The target is protein polybromo-1-like from Eutheria, possibly a single domain of it.

Target sequence: MKIQQKLKMEEYDDVNLLTADFQLLFNNAKAYYKPDSPEYKAACKLWDLYLRTRNEFVQKGEADDEDDEEDGQDNQGAVTDGSSPSYLKEILEQLLEAIVVATNPSGHLISELFQKLPSKVQYPDYYAIIKEPIDLKTIAQRIQV

Starting minibinder: ETLMERIARSPEFYREMRRYVVRHYGRNVSDEFIARLHRRLQRAVRGRRAPSREAARERLRRIMAVLVLAAGLSDDQ

The complexes below are predicted structures, and every effect on binding was judged by computation rather than measured.

## Step 1: Tyr20 to Leu

Binder Tyr20, in helix 2, had no stable contact with the target. Mutating it to Leu was predicted to improve binding, and the variant became the parent. Leu20 made no stable contact either, but the binder shifted on the target, so the smaller side chain may have helped indirectly.

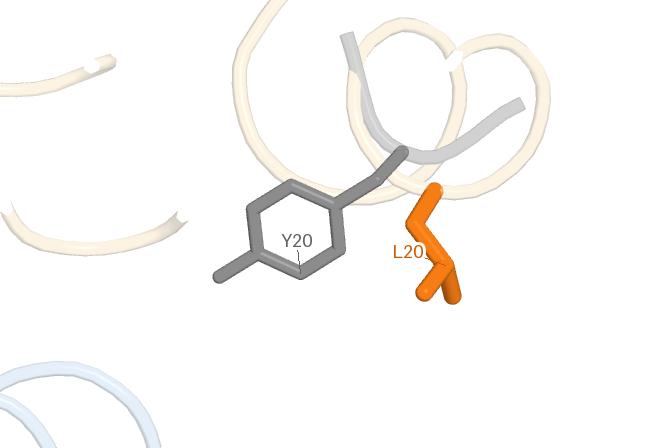
Tyr20 to Leu, superposed on the new pose, with the old side chain gray and the new one orange; target residues, blue in close-ups, are too distant to appear here. Here and below, any dashes link polar atoms that lie close in one sampled model; the text follows the consensus of the predictions, so the two can differ.

## Step 2: His24 to Ile

His24, also in binder helix 2, had no lasting target contact. The Ile variant outperformed the parent in silico by a wide margin and replaced it. Ile24 rested against target Gln115 and binder Ala70 reached target Gln144, although binder Arg59 lost a salt bridge to target Glu90. A branched hydrocarbon probably suits this spot, near the target's nonpolar Val100 and Leu109, better than a polar ring.

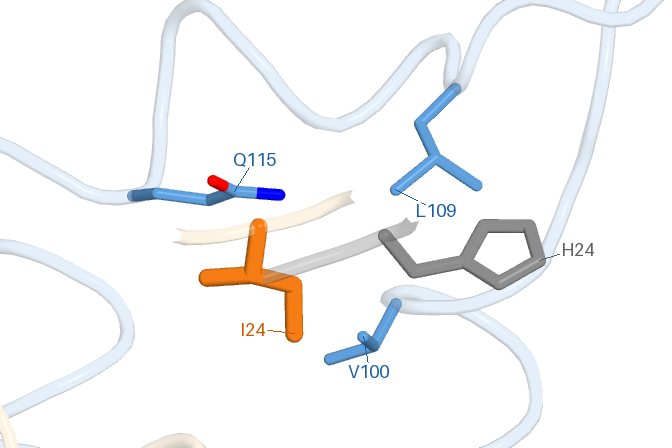
His24 to Ile, superposed on the new pose, with target Val100, Leu109 and Gln115.

## Step 3: Arg48 to Tyr

Arg48, in a binder loop, formed a salt bridge with target Glu93. Changing it to Tyr was predicted to be neutral, and the parent stayed. Tyr48 found no steady partner and binder Leu69 left target Val100, but binder Arg59 regained its salt bridge to target Glu90. One charge pair may have made up for the other.

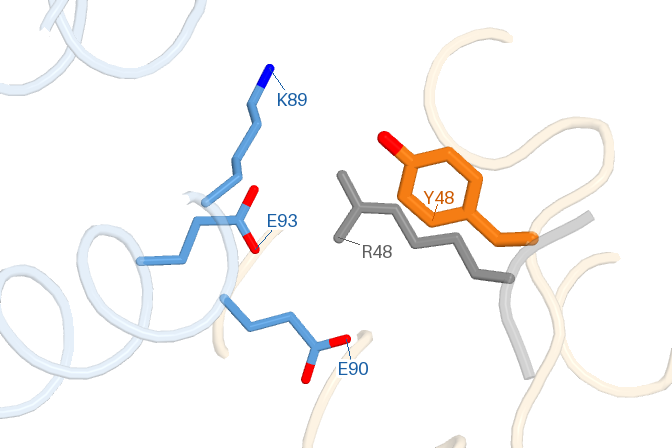
Arg48 to Tyr, with target Lys89, Glu90 and Glu93.

## Step 4: Pro11 to Ala, His38 to Gln

Neither Pro11 in binder helix 2 nor His38 in helix 3 touched the target consistently. The double mutant was superior by the score, so both mutations were carried forward. The new residues also stayed off the interface. Elsewhere, binder Ile24 moved from target Gln115 to Val100, binder Leu69 left that valine, and binder Leu67 met target Gln144. Ala and Gln both favor helices and may have adjusted the scaffold, though neither was tested alone.

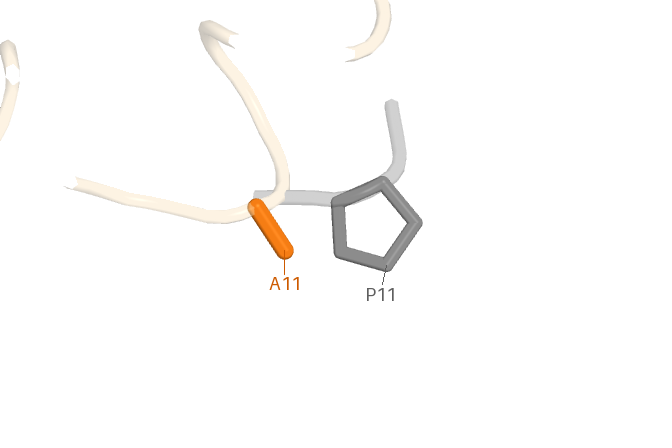
Pro11 to Ala, with no target residue near enough to show.

## Step 5: Arg23 to Lys, Arg62 to Glu

Binder Arg23 lay against target Leu109 and hydrogen-bonded to the backbone of target Val101. Arg62, in binder helix 4, lay along target Glu93, Gln94 and Glu97, with a hydrogen bond to Gln94. Together the mutations were predicted to impair binding and were dropped. Both hydrogen bonds disappeared, and Glu62 placed a negative charge beside target Glu97. Repulsion is a plausible cause, but Lys23 may have contributed.

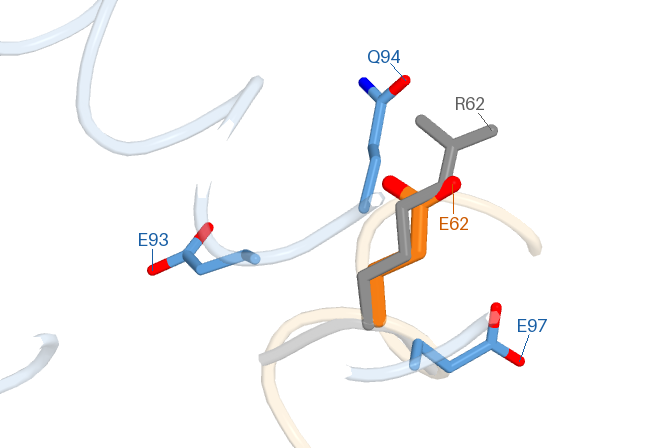
Arg62 to Glu, with target Glu93, Gln94 and Glu97.

## Step 6: Arg61 to Glu, Leu69 to Phe

In binder helix 4, Arg61 only grazed target Glu97, while Leu69 nestled among target Leu96, Gln115, Leu136 and Ala140. This pair was predicted to be strongly deleterious. Phe69 kept Gln115 and Leu136 but traded Leu96 and Ala140 for Val100, which binder Ile24 no longer touched. The ring may fit this hydrophobic patch poorly, and Glu61 also brought a like charge close to Glu97.

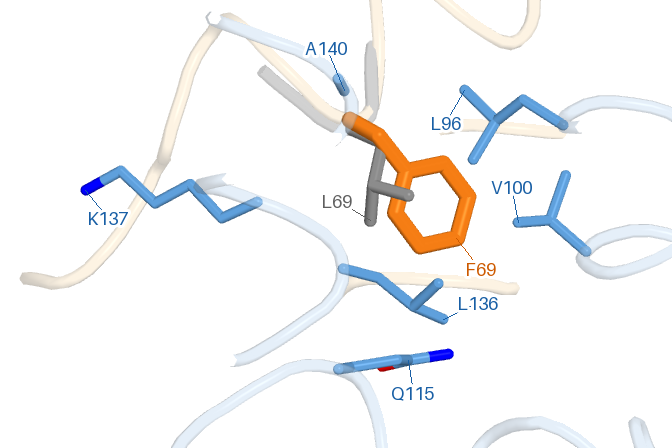
Leu69 to Phe, with target Leu96, Val100, Gln115, Leu136, Lys137 and Ala140.

## Step 7: Arg61 to Glu, Leu73 to Met

Here the mutation of binder Arg61, at the edge of target Glu97, was paired with one at Leu73, a loop residue with no steady target contact. The variant underperformed the parent in silico. Met73 just brushed target Lys116, and Glu61 again sat near Glu97, making repulsion a likely factor. The milder loss than in step 6 hints that Phe69 had carried a cost of its own.

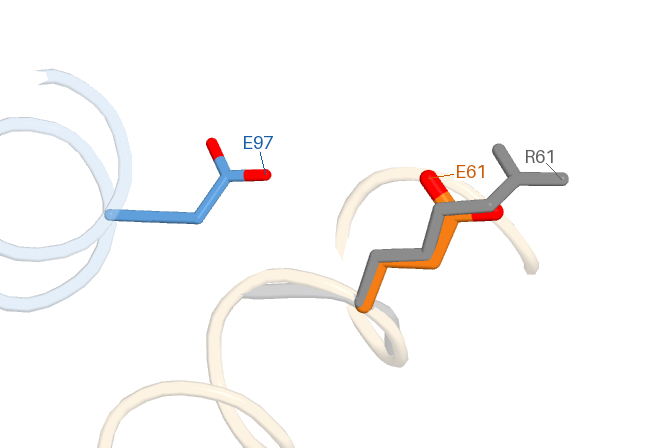
Arg61 to Glu, with target Glu97.

## Step 8: Ala65 to Lys

Ala65, in binder helix 4, sat against target Glu97. With Lys there, the design was far inferior by the score. The complex could not be modelled reliably, so its contacts are unknown. Lys might seem a natural partner for a glutamate, but the helix probably lies too close here to accommodate a long side chain.

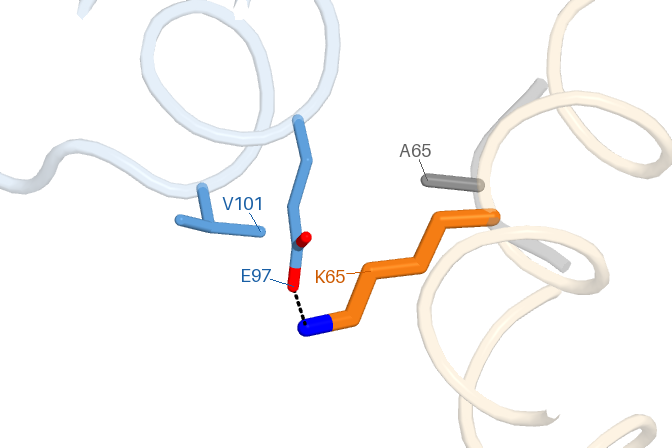
Ala65 to Lys, with target Glu97 and Val101.

## Step 9: Ile63 to Asn, Leu69 to Lys

Binder Ile63 made marginal contact with target Glu93, and Leu69 occupied the patch of target Leu96, Gln115, Leu136 and Ala140. The two mutations were predicted to impair binding severely. No dependable binding arrangement emerged. Burying a charge among nonpolar side chains is usually costly, which points to Lys69, although Asn63 could also have weakened helix 4.

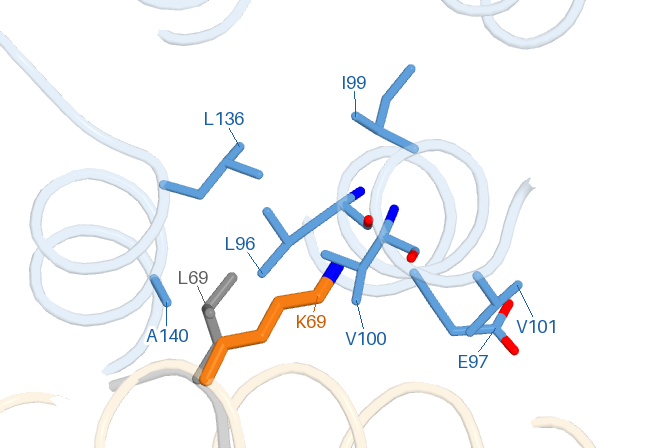
Leu69 to Lys, superposed on the parent's pose, with target Leu96, Glu97, Ile99, Val100, Val101, Leu136 and Ala140.

## Step 10: Arg49 to Gln, Leu73 to Val

Both of these binder loop residues lacked a stable target contact. The variant was level with the parent by the score and was not kept. Gln49 remained free and Val73 only skimmed target Lys116, consistent with both side chains being peripheral.

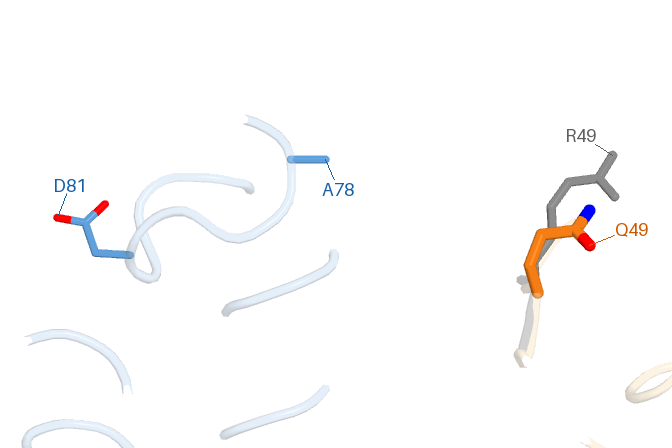
Arg49 to Gln, with target Ala78 and Asp81.

## Step 11: Ile24 to His

This mutation restored the starting residue in place of binder Ile24, which leaned on target Val100. In silico, the revertant underperformed badly. Yet His24 touched target Val100 and Leu109 and hydrogen-bonded to Gln115, while binder Leu69 lost target Leu136 and Ala140 and moved toward Val100. The added polar contacts seem to have been poor compensation for unseating Leu69.

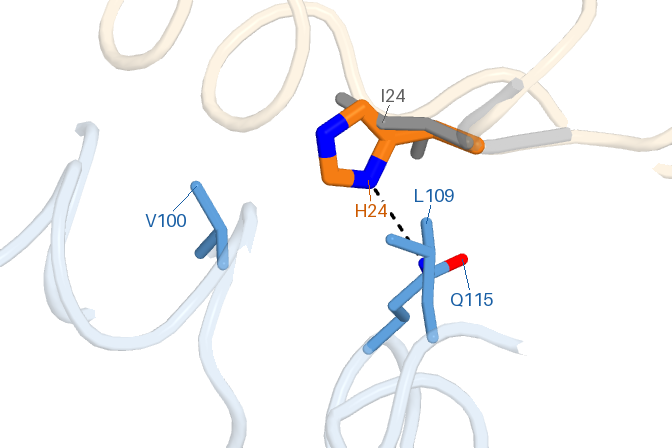
Ile24 to His, with target Val100, Leu109 and Gln115.

## Step 12: Leu20 to Val, Leu73 to Met

Binder Leu20 by now lightly touched target Val101, while Leu73 had no steady partner. The combination was predicted to be deleterious. Val20 lost that light contact, and Met73 settled against target Lys116. Val is shorter and less helix-friendly than Leu, which may matter, but the contacts do not clearly explain the loss.

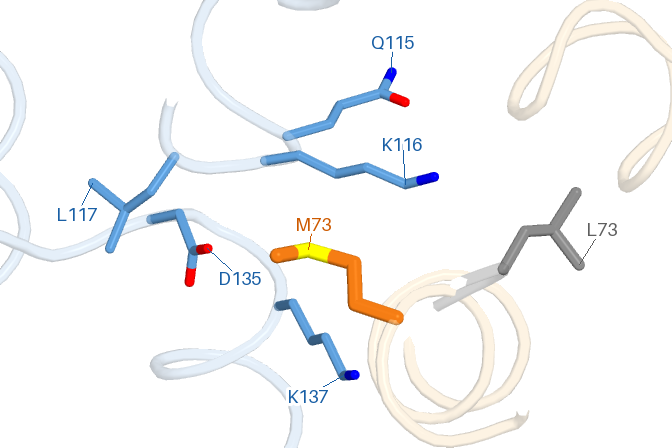
Leu73 to Met, superposed on the new pose, with target Gln115, Lys116, Leu117, Asp135 and Lys137.

## Step 13: Arg61 to Met, Ala71 to Gly

These helix 4 residues of the binder made only glancing contacts, Arg61 with target Glu97 and Ala71 with target Lys137. The double mutant was markedly inferior by the score. Met61 still grazed Glu97, but Gly71 touched nothing steadily. Binder Leu69 slid from target Leu136 and Ala140 to Val100, and binder Arg23 left target Leu109. Gly may have loosened the helix end, and losing the positive charge may also have hurt.

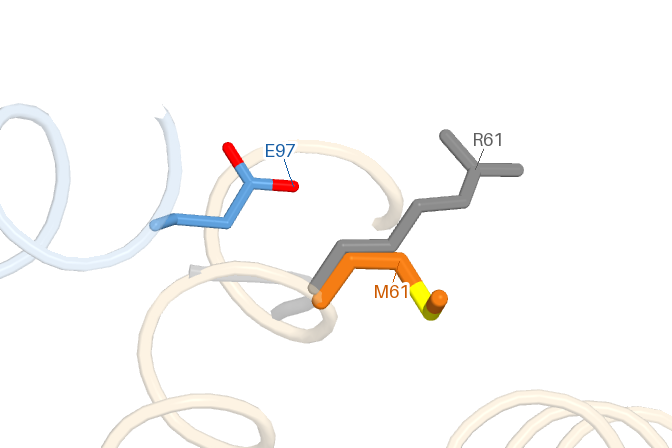
Arg61 to Met, with target Glu97.

## Step 14: Arg23 to Phe

Binder Arg23 contacted target Leu109 and donated a hydrogen bond to the backbone of target Val101. Phe in its place was predicted to leave binding about unchanged, so Arg stayed. The ring covered target Val101, Thr103 and Leu109, while binder Leu69 exchanged target Leu96 and Ala140 for Val100. New nonpolar contact may have roughly balanced what was lost.

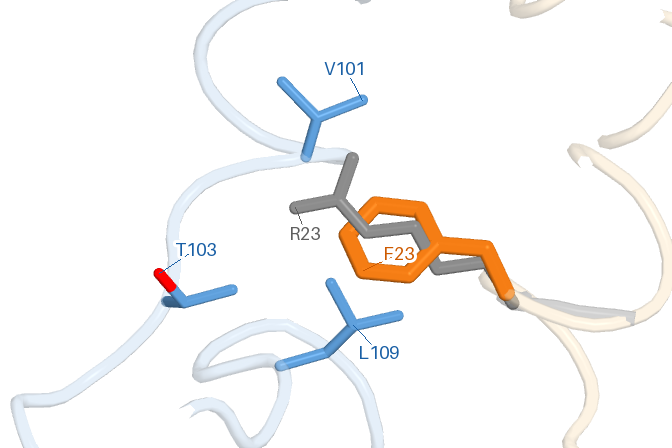
Arg23 to Phe, with target Val101, Thr103 and Leu109.

## Step 15: Ala65 to Gly, Leu73 to Met

Binder Ala65 abutted target Glu97, whereas Leu73 had no firm contact. A large predicted drop in binding followed these mutations. The binder could not be placed with confidence. Met73 had appeared in two milder losses, so suspicion falls on Gly65, which removes a contacting methyl group and tends to destabilize helices.

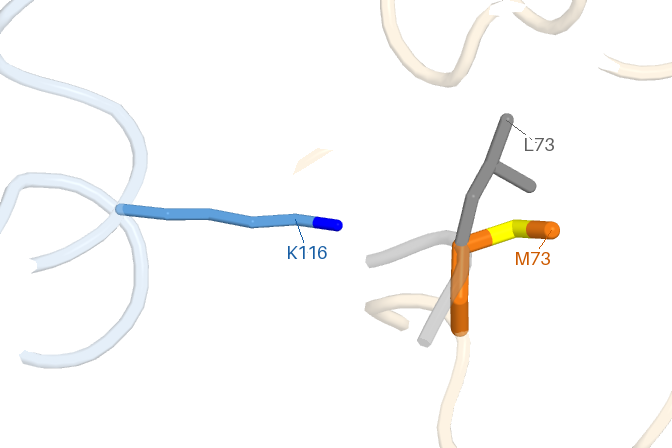
Leu73 to Met, with target Lys116.

## Step 16: Ile63 to Val, Leu67 to Phe

In binder helix 4, Ile63 just reached target Glu93 and Leu67 lay against target Gln144. The pair was predicted to be beneficial and gave the new parent. Val63 and Phe67 kept the same partners, so the contacts leave the gain unexplained. A flat ring might cover the glutamine better, but neither mutation was tested separately.

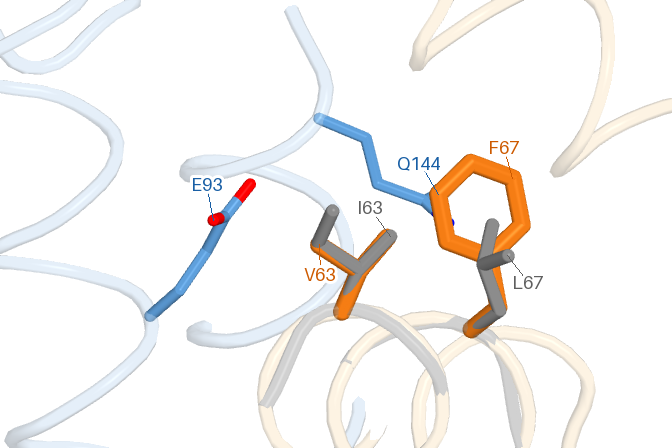
Leu67 to Phe and Ile63 to Val, with target Glu93 and Gln144.

## Step 17: Arg48 to Gln, Leu73 to Trp

Binder Arg48 paired with target Glu93, and Leu73 now had a backbone hydrogen bond to target Lys116. The variant fell far below the parent by the score. Neither new residue held a stable contact. Since losing Arg48 was tolerated in step 3, bulky Trp73 is a reasonable suspect, though the parent had changed since then and Arg59 had supplied a replacement salt bridge in that step.

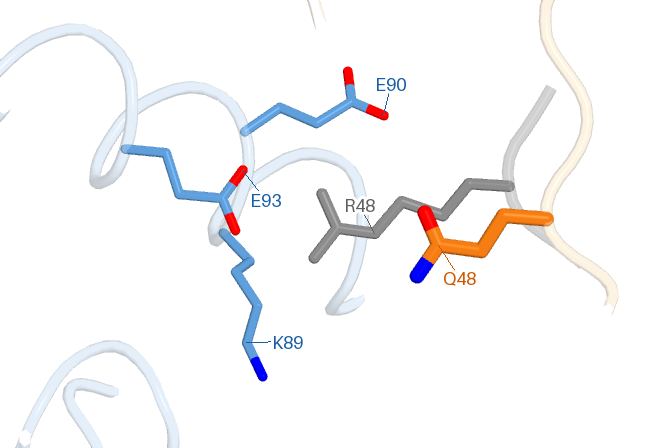
Arg48 to Gln, with target Lys89, Glu90 and Glu93.

## Step 18: Ile24 to Asn, Val63 to Phe

Binder Ile24 rested on target Val100, and Val63 was at the fringe of target Glu93. These mutations were predicted to impair binding greatly. The binder shifted, leaving Asn24 only brushing target Gln115 and Lys116, and Phe63 brushing target Glu93 and Glu97. Binder Arg23 lost target Leu109, and binder Arg59 lost target Glu90. A polar residue at 24 probably cost hydrophobic contact, though Phe63 may share responsibility.

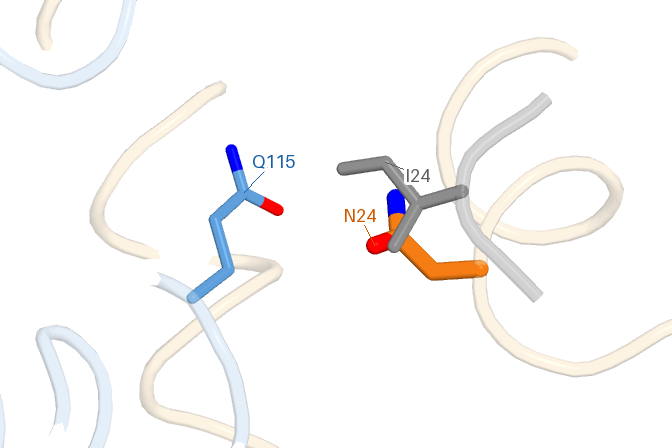
Ile24 to Asn, superposed on the new pose, with target Gln115.

## Step 19: Ile24 to Arg

Binder Ile24, the partner of target Val100, was mutated alone. The Arg variant substantially underperformed in silico. Arg24 made only faint contact with target Val100, Leu109 and Gln115, and binder Arg23 came away from Leu109. As with His and Asn, a polar side chain appeared ill suited to this largely nonpolar spot.

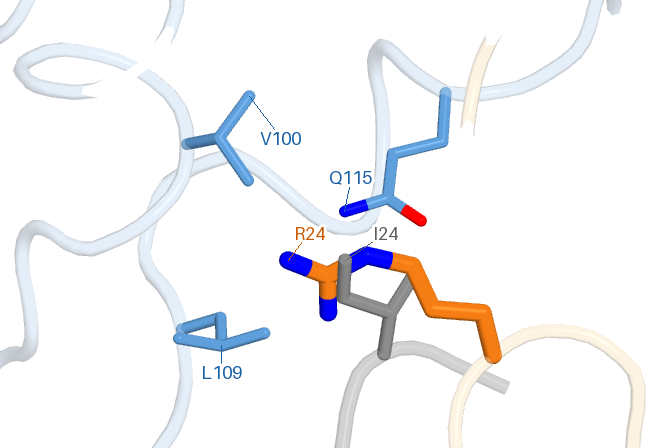
Ile24 to Arg, with target Val100, Leu109 and Gln115.

## The resulting design

The best design was the parent from step 16, which carried Pro11 to Ala, Tyr20 to Leu, His24 to Ile, His38 to Gln, Ile63 to Val and Leu67 to Phe. It was far superior to the start by the score, with a confidently predicted interface.

Final sequence: ETLMERIARSAEFYREMRRLVVRIYGRNVSDEFIARLQRRLQRAVRGRRAPSREAARERLRRVMAVFVLAAGLSDDQ

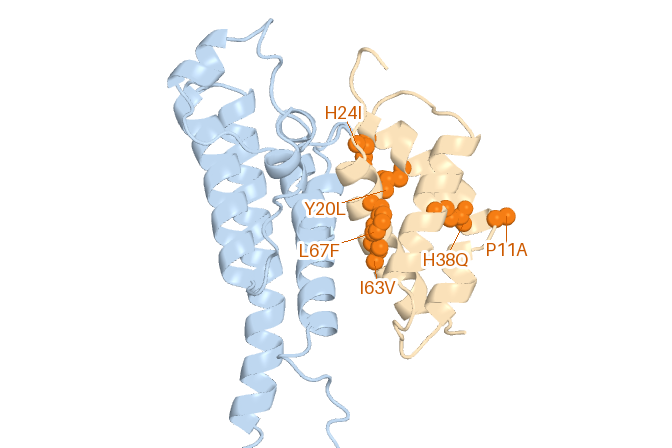
The final complex, with the target pale blue, the binder pale orange and the mutated side chains as orange spheres.

## What the target wants

The predictions favor a hydrophobic center carried by binder helix 4. Leu69 sat among target Leu96, Gln115, Leu136 and Ala140, with Val66 against target Glu93, Leu96, Ala140, Ile143 and Gln144. Phe67 covered target Gln144, and Ala70 hydrogen-bonded through its backbone to target Gln141. Position 65 appeared to need Ala, small yet helix-forming. From helix 2, Ile24 on target Val100 was the clearest single gain, while position 23 accepted Arg or Phe beside target Leu109.

Along the target's acidic stretch, the models favor positive charge: binder Arg59 with Glu90, Arg61 with Glu97, Arg62 along Glu93, Gln94 and Glu97, and the more dispensable Arg48 with Glu93.

The predictions argue against polar residues at binder position 24 and Lys at 65. With less certainty, because these came in paired mutations, they also disfavor Glu at 61 or 62, Phe or Lys at 69, Gly in helix 4 and Trp at 73.